# Tuning a minibinder against a tetratricopeptide repeat protein

The target is a tetratricopeptide repeat protein from Bacteroidota, or possibly one domain of it. Its binding site combines a helical surface, bearing aromatic and aliphatic side chains, with neighboring loops that carry charged residues.

Target sequence: MTKLNLNPGDDQVLNNYAYFLSLEKRDLEKAREMAEKVVKKHPKNATYLDTYAWVLFQMGSYEEAFKYMDEALKHENEPSGVMLEHYGDILFHLGKISEAVTWWKKAEGSAEASDKLTQKIKDGKYHE

The starting design is a 72-residue minibinder: DDDDDAEFREKAREYVDKIIERTAEIDDDDEAQRFFDRGIELFLELFPGNSQIVNAVLPRGVRRFRKARRAR

Computed backbone of the complex, before any changes:
Amino acid sequence: MTKLNLNPGDDQVLNNYAYFLSLEKRDLEKAREMAEKVVKKHPKNATYLDTYAWVLFQMGSYEEAFKYMDEALKHENEPSGVMLEHYGDILFHLGKISEAVTWWKKAEGSAEASDKLTQKIKDGKYHE
Amino acid sequence: DDDDDAEFREKAREYVDKIIERTAEIDDDDEAQRFFDRGIELFLELFPGNSQIVNAVLPRGVRRFRKARRAR
Repeated sequence: MTKLNLNPGDDQVLNNYAYFLSLEKRDLEKAREMAEKVVKKHPKNATYLDTYAWVLFQMGSYEEAFKYMDEALKHENEPSGVMLEHYGDILFHLGKISEAVTWWKKAEGSAEASDKLTQKIKDGKYHE
Repeated sequence: DDDDDAEFREKAREYVDKIIERTAEIDDDDEAQRFFDRGIELFLELFPGNSQIVNAVLPRGVRRFRKARRAR
């Protein structure tokens, strides 16, 4: 099909497709390249930093995911439930379980939070 | 969260659900995956700027697609 050449919209589509690939845990190097391109172009965009961190998380690069999520949080005064839950997930995989639960609790009540959030908080464990 | 946003989210979920439903006739898992990917790609090109729809739709869609393939 014809590829649309949309300057801001292309970046958003590229970011969202990288996020999609990360959720499927497929083509993660492609997802990383796509998300990295968008973050380099928009280094203070919290949404793009969050996606890049999540791609890195899915690749098992938890320390690097942590760095980019920290950067995302610097640029967002009111983080989305997705960002809050992602940060908790990253903290859990770094062995920081008490902190993970604290951040998961910050995501409670958000329409964007996963259907696993309540269980994560209850068990103190990551659920997929 | 007003009525228009909720209605757009529901229509987006329905769109992705229809894509998944169409994969039910595809026996080959790789072919089904390619069909699903193309449907999502088109969907994202139509609604590039709406993170609320993406967050409400993609994780759910991926889980539902995988569940549908496993149930075969």

All structures and binding effects described here are computed predictions, not laboratory measurements.

At the start, binder helices 2 and 3 surround target F20 with F36, D37, I40, L58 and V62. Binder L44 rests against target N16 and Y17, while binder N55 reaches target V82 and E112. Salt bridges join binder D37 to target R26 and binder R63 to target D115. Each mutant is made from the best design so far and compared with it.

## L44M

The L44M mutant is predicted to bind the target less tightly than the starting design. In binder helix 2, L44 lies against target N16 and Y17. Methionine keeps both contacts and also reaches target F20, so the contacts alone do not explain the loss. Its more flexible chain may cost more to hold in place. Leucine stays.

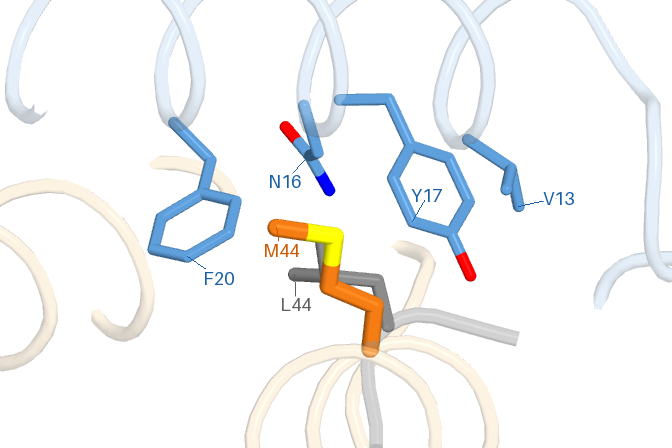
Binder swap L44M, with the old side chain in gray, the new one in orange, and target V13, N16, Y17 and F20 in blue. These views use one predicted model apiece and draw its polar contacts as dashes; some don't hold up in repeat predictions, and the text doesn't count them.

## I40L

For I40L, the prediction is a large loss in affinity. Binder I40, in helix 2, presses against target F20, but the leucine mutant cannot be placed reliably on the target. The two side chains have the same size and differ in where they branch, which suggests that shape matters beside this aromatic ring. The swap is dropped.

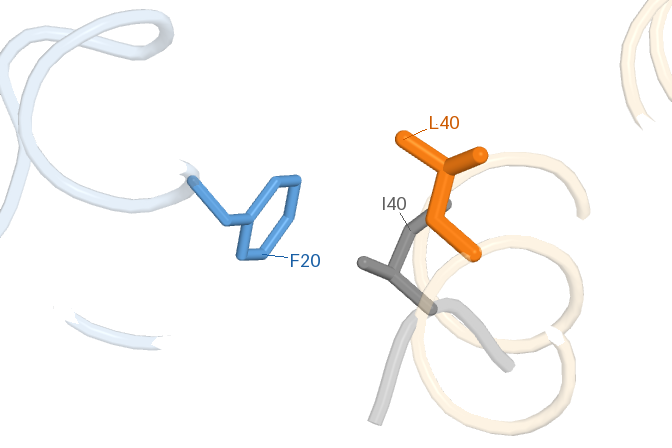
Binder swap I40L beside target F20.

## N55G

Against the target, the N55G form is predicted to perform far worse than the best design so far. N55 in binder helix 3 contacts target V82 and E112; with glycine, no convincing complex emerges. Glycine both removes the side chain and tends to loosen helices, and either effect could contribute. Asparagine is retained.

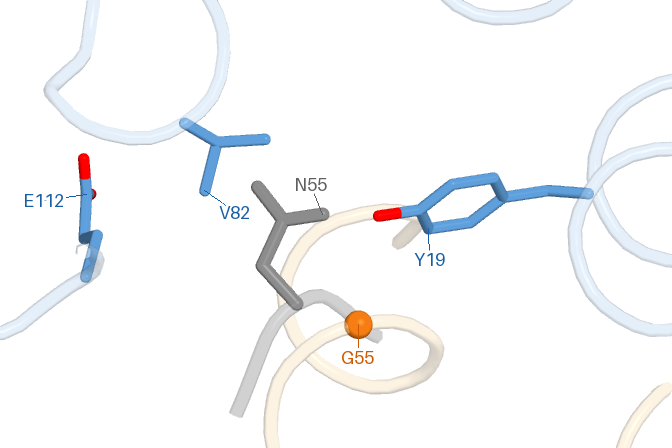
Binder swap N55G with target Y19, V82 and E112.

## I40K

The I40K mutant is expected to bind far less tightly than the best design so far. Where isoleucine offers target F20 a compact nonpolar surface, lysine leaves the binder's placement uncertain. A likely reason is the cost of putting a charged, flexible side chain into a hydrophobic cluster. Isoleucine stays.

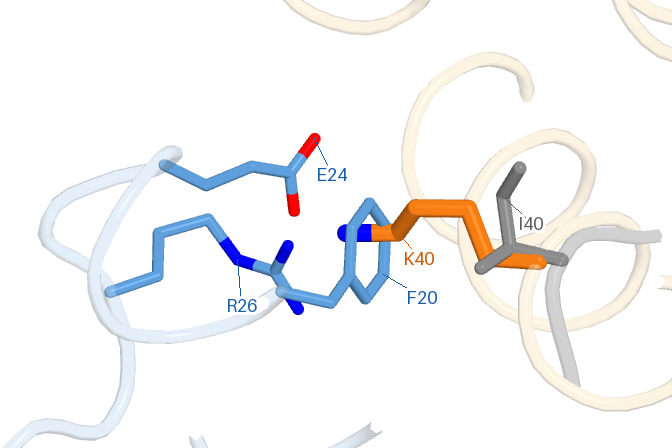
Binder swap I40K, laid onto the earlier design's pose, with target F20, E24 and R26.

## L44A

The computed result for L44A points to a large drop in affinity. The mutant has no dependable binding arrangement, so new contacts cannot be assigned. Alanine suits a helix, but its methyl group is probably too short to fill the space that leucine occupies against target N16 and Y17. The starting design remains the reference.

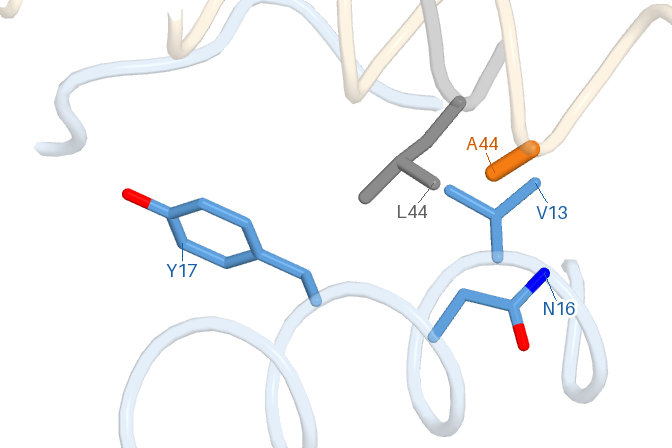
Binder swap L44A with target V13, N16 and Y17.

## G49M+A56L

Against the target, the G49M+A56L form is predicted to perform better than the best design so far. Binder G49, in the loop between helices 2 and 3, makes a backbone hydrogen bond to target Q12; methionine packs against that residue instead. In helix 3, binder A56 has no consistent partner, whereas leucine reaches target A111 and E112.

Both swaps add nonpolar surface, which can lie against the carbon portions of even glutamine and glutamate. Because they arrive together, this mutant cannot show how much each contributes. Both are carried forward.

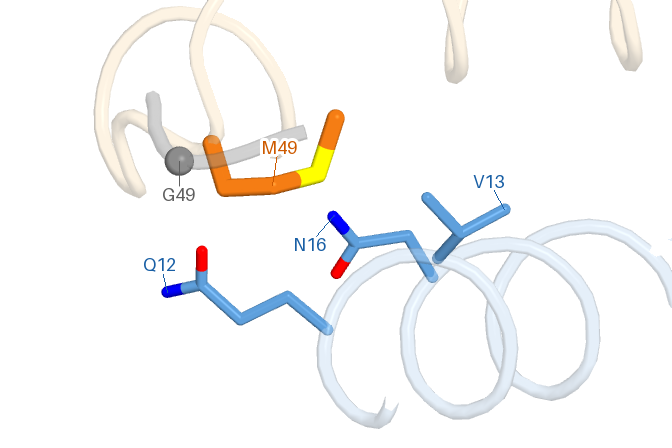
Binder swap G49M with target Q12, V13 and N16.

## R63N

The R63N mutant is predicted to bind less tightly than the best design so far. R63 in binder helix 3 forms a salt bridge with D115 in a target loop. Asparagine, shorter and neutral, makes no lasting contact with the target. Loss of the charge pair is the likely cause, and arginine is kept.

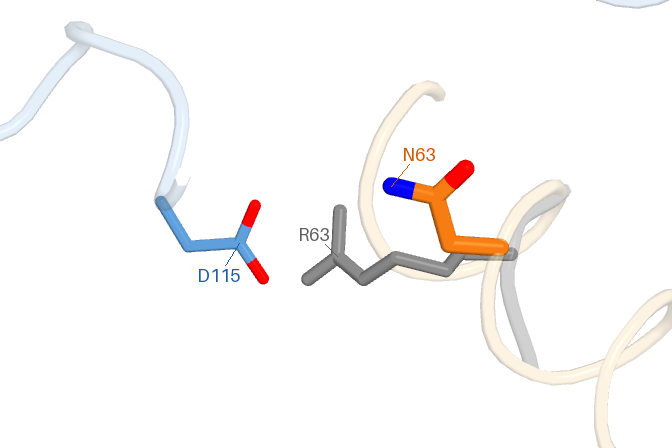
Binder swap R63N beside target D115.

## V62N+F65I

For V62N+F65I, the expected outcome is a large loss in affinity. Both positions lie in binder helix 3, where V62 nestles against target F20, L23 and E24, and F65 only grazes E24. The mutant finds no reliable position on the target. Polar asparagine in a largely nonpolar contact is a plausible cause, but its effect cannot be separated from that of F65I. Neither swap is kept.

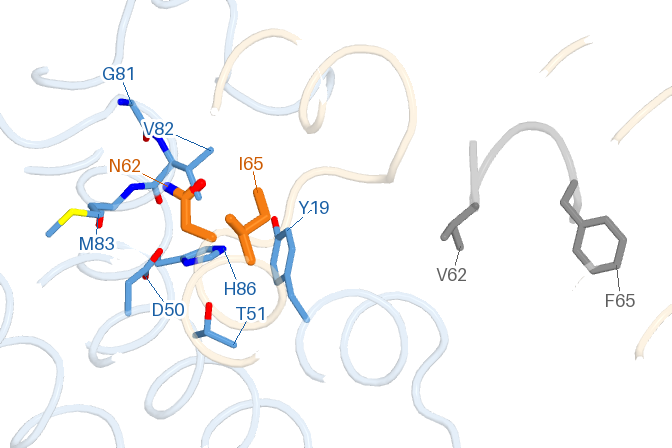
Binder swaps V62N+F65I, laid onto the earlier design's pose, with target residues including Y19, V82, M83 and H86.

## L44M+V62G

Against the target, the L44M+V62G form is modelled as far worse than the best design so far. Binder L44 normally meets target N16 and Y17, and binder V62 meets target F20, L23 and E24, but here the complex is too uncertain to interpret. L44M alone gives a milder loss in the starting design, which suggests that removing the valine side chain adds to the damage. V62G is not tested alone, however. Both swaps are dropped.

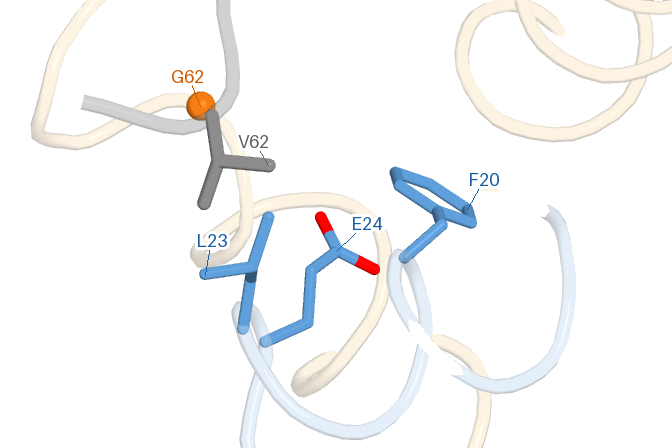
Binder swap V62G, laid onto the earlier design's pose, with target F20, L23 and E24.

## L44F

The L44F mutant is predicted to bind far less tightly than the best design so far. Leucine's fit against target N16 and Y17 gives way to a poorly defined complex. Phenylalanine is also hydrophobic, but its rigid ring may be too bulky here. Together with L44A, this suggests a narrow range of acceptable sizes. Leucine stays.

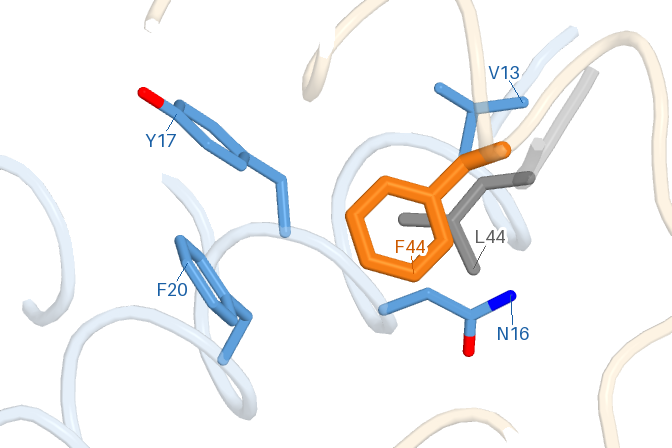
Binder swap L44F with target V13, N16, Y17 and F20.

## V62I

The prediction for V62I is a probable loss in affinity. Isoleucine keeps valine's contacts with target F20 and L23 but loses E24, and the binder shifts. Binder Q33 no longer rests on target R26, and binder R66 loses its hydrogen bonds to the backbone of target L23 and E24. One extra carbon apparently displaces the binder enough to disturb other contacts. Valine is retained.

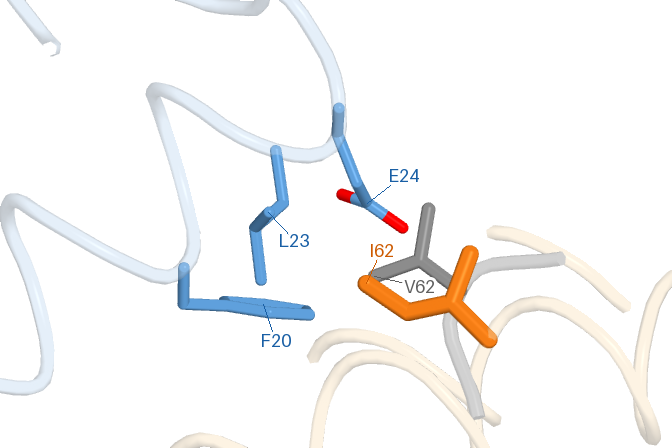
Binder swap V62I with target F20, L23 and E24.

## V54S

Against the target, the V54S form is expected to perform far worse than the best design so far. In that design, V54 of binder helix 3 lies against target N16 and Y19. With serine, no trustworthy arrangement is found. A small polar side chain probably cannot replace valine's packing beside the tyrosine ring, and the swap is dropped.

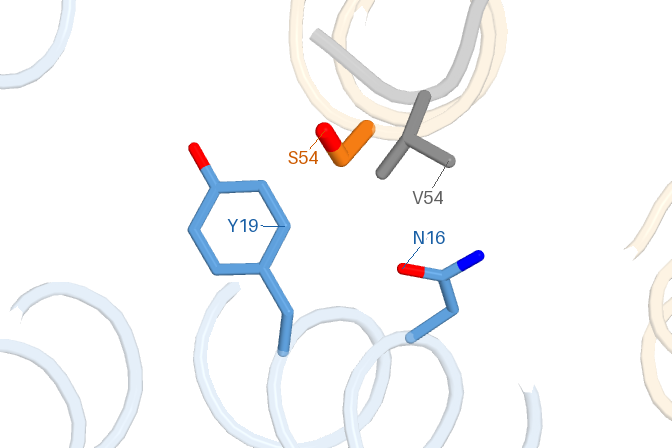
Binder swap V54S with target N16 and Y19.

## L56V

The L56V mutant is computed to bind less tightly than the best design so far. Binder L56 spans target A111 and E112, whereas the shorter valine touches only E112. Elsewhere, binder S51 gains a hydrogen bond to target E112 and binder L58 gains contact with target L23, but these apparently do not compensate. Leucine's reach seems useful in itself, and it stays.

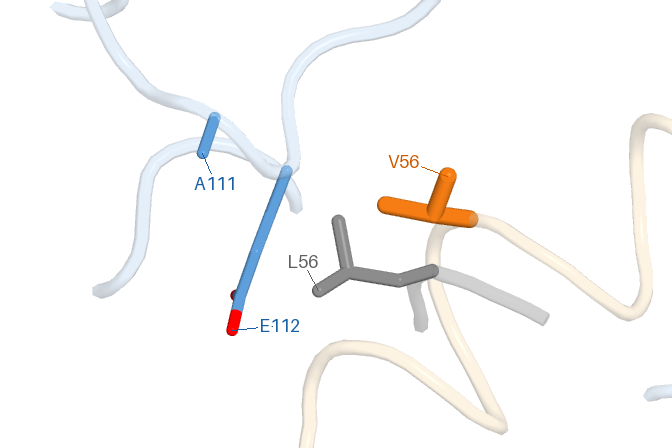
Binder swap L56V with target A111 and E112.

## E45R

For E45R, the prediction is a probable gain in affinity. E45 in binder helix 2 only brushes target N5, L6 and V13. Arginine instead settles against target L4, near the start of the chain. Its longer hydrocarbon stem may suit that nonpolar partner. The swap also reverses a charge, although no new salt bridge appears. E45R is carried forward.

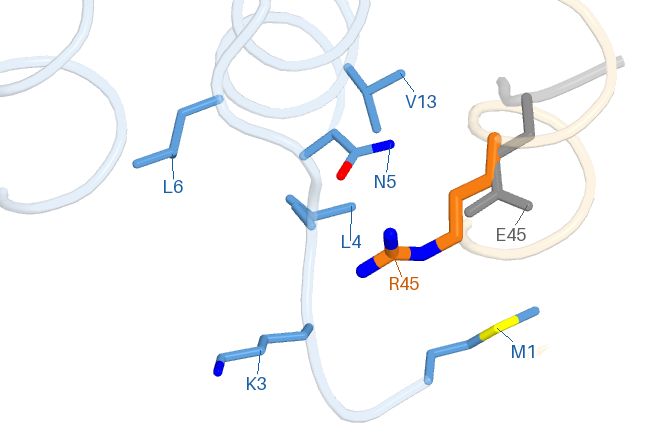
Binder swap E45R with target M1, K3, L4, N5, L6 and V13.

## P48S

Against the target, the P48S form is predicted to perform better than the best design so far. In the binder loop, P48 makes only glancing contact with target Q12. Serine sits against target Q12 and V13 and forms a hydrogen bond to N16. Meanwhile, binder L58 gains contact with target L23, and binder V54 loses contact with target Y19.

Removing proline's ring may let the loop settle closer, and serine is a suitable partner for an asparagine amide. P48S joins the retained swaps.

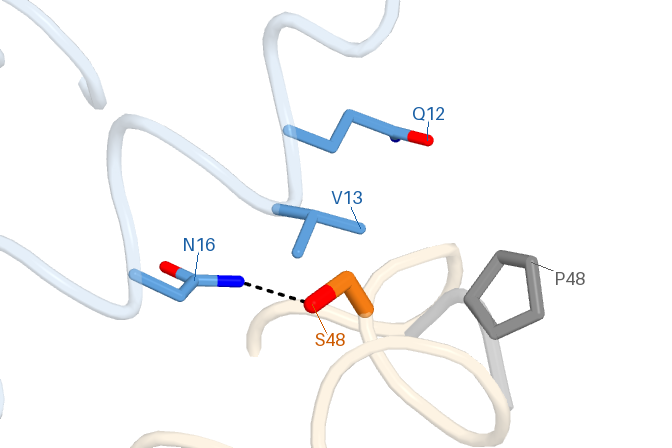
Binder swap P48S with target Q12, V13 and N16.

## L44I

The L44I mutant is predicted to bind less tightly than the best design so far. Isoleucine keeps leucine's contacts with target N16 and Y17 and adds V13, but binder L58 loses contact with target L23. Branching nearer the backbone may alter how the helices sit. As with methionine here, an added contact does not ensure a better fit. Leucine stays.

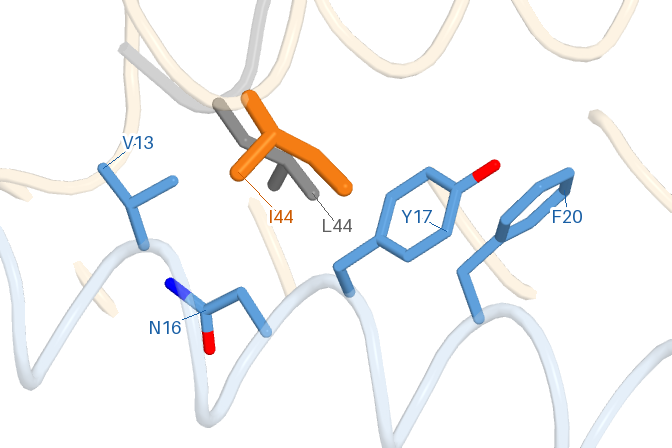
Binder swap L44I with target V13, N16, Y17 and F20.

## E45R+P48S+G49M+A56L

The best design overall carries E45R+P48S+G49M+A56L. It is predicted to bind far better than the starting design, and its interface is modelled with confidence.

Final sequence: DDDDDAEFREKAREYVDKIIERTAEIDDDDEAQRFFDRGIELFLRLFSMNSQIVNLVLPRGVRRFRKARRAR

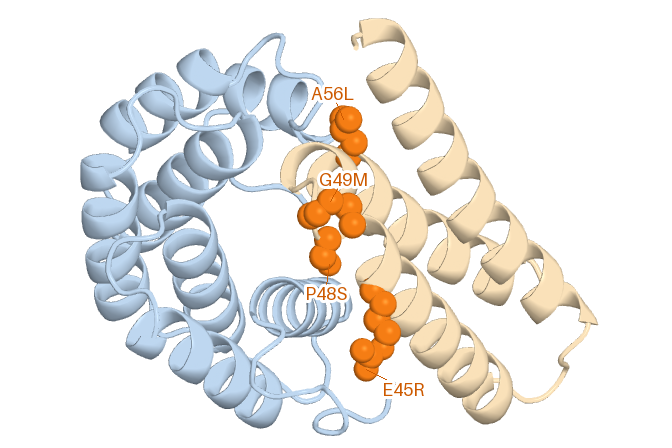
The whole final complex, with the target in pale blue, the binder in pale orange, and the side chains of E45R+P48S+G49M+A56L as orange spheres.

## What this target wants from a binder

The predictions favor a closely fitted, mostly nonpolar core around target F20 and L23, supplied by binder F36, I40, L58, P59 and V62. Isoleucine is preferred at binder position 40 and valine at 62. At position 44, facing target N16 and Y17, leucine outperforms methionine, isoleucine, alanine and phenylalanine. Binder V54 and N55 also appear essential, with valine favored beside target N16 and asparagine against target V82 and E112.

Around this core, the predictions favor a small hydrogen-bonding residue at binder position 48, leucine's reach at 56, and a long, positively charged side chain at 63 to meet target D115. Binder D37 keeps its salt bridge with target R26, though no mutant tests it. Binder R45 and M49 belong to the best design, but neither holds a steady contact in the final complex, so their roles are less certain.

The swaps to avoid, according to these predictions, are those that make the core polar or charged, shrink its side chains, or alter their bulk or branching. Predicted gains come from the edge of the interface, where loosely engaged positions can find partners while the core stays intact.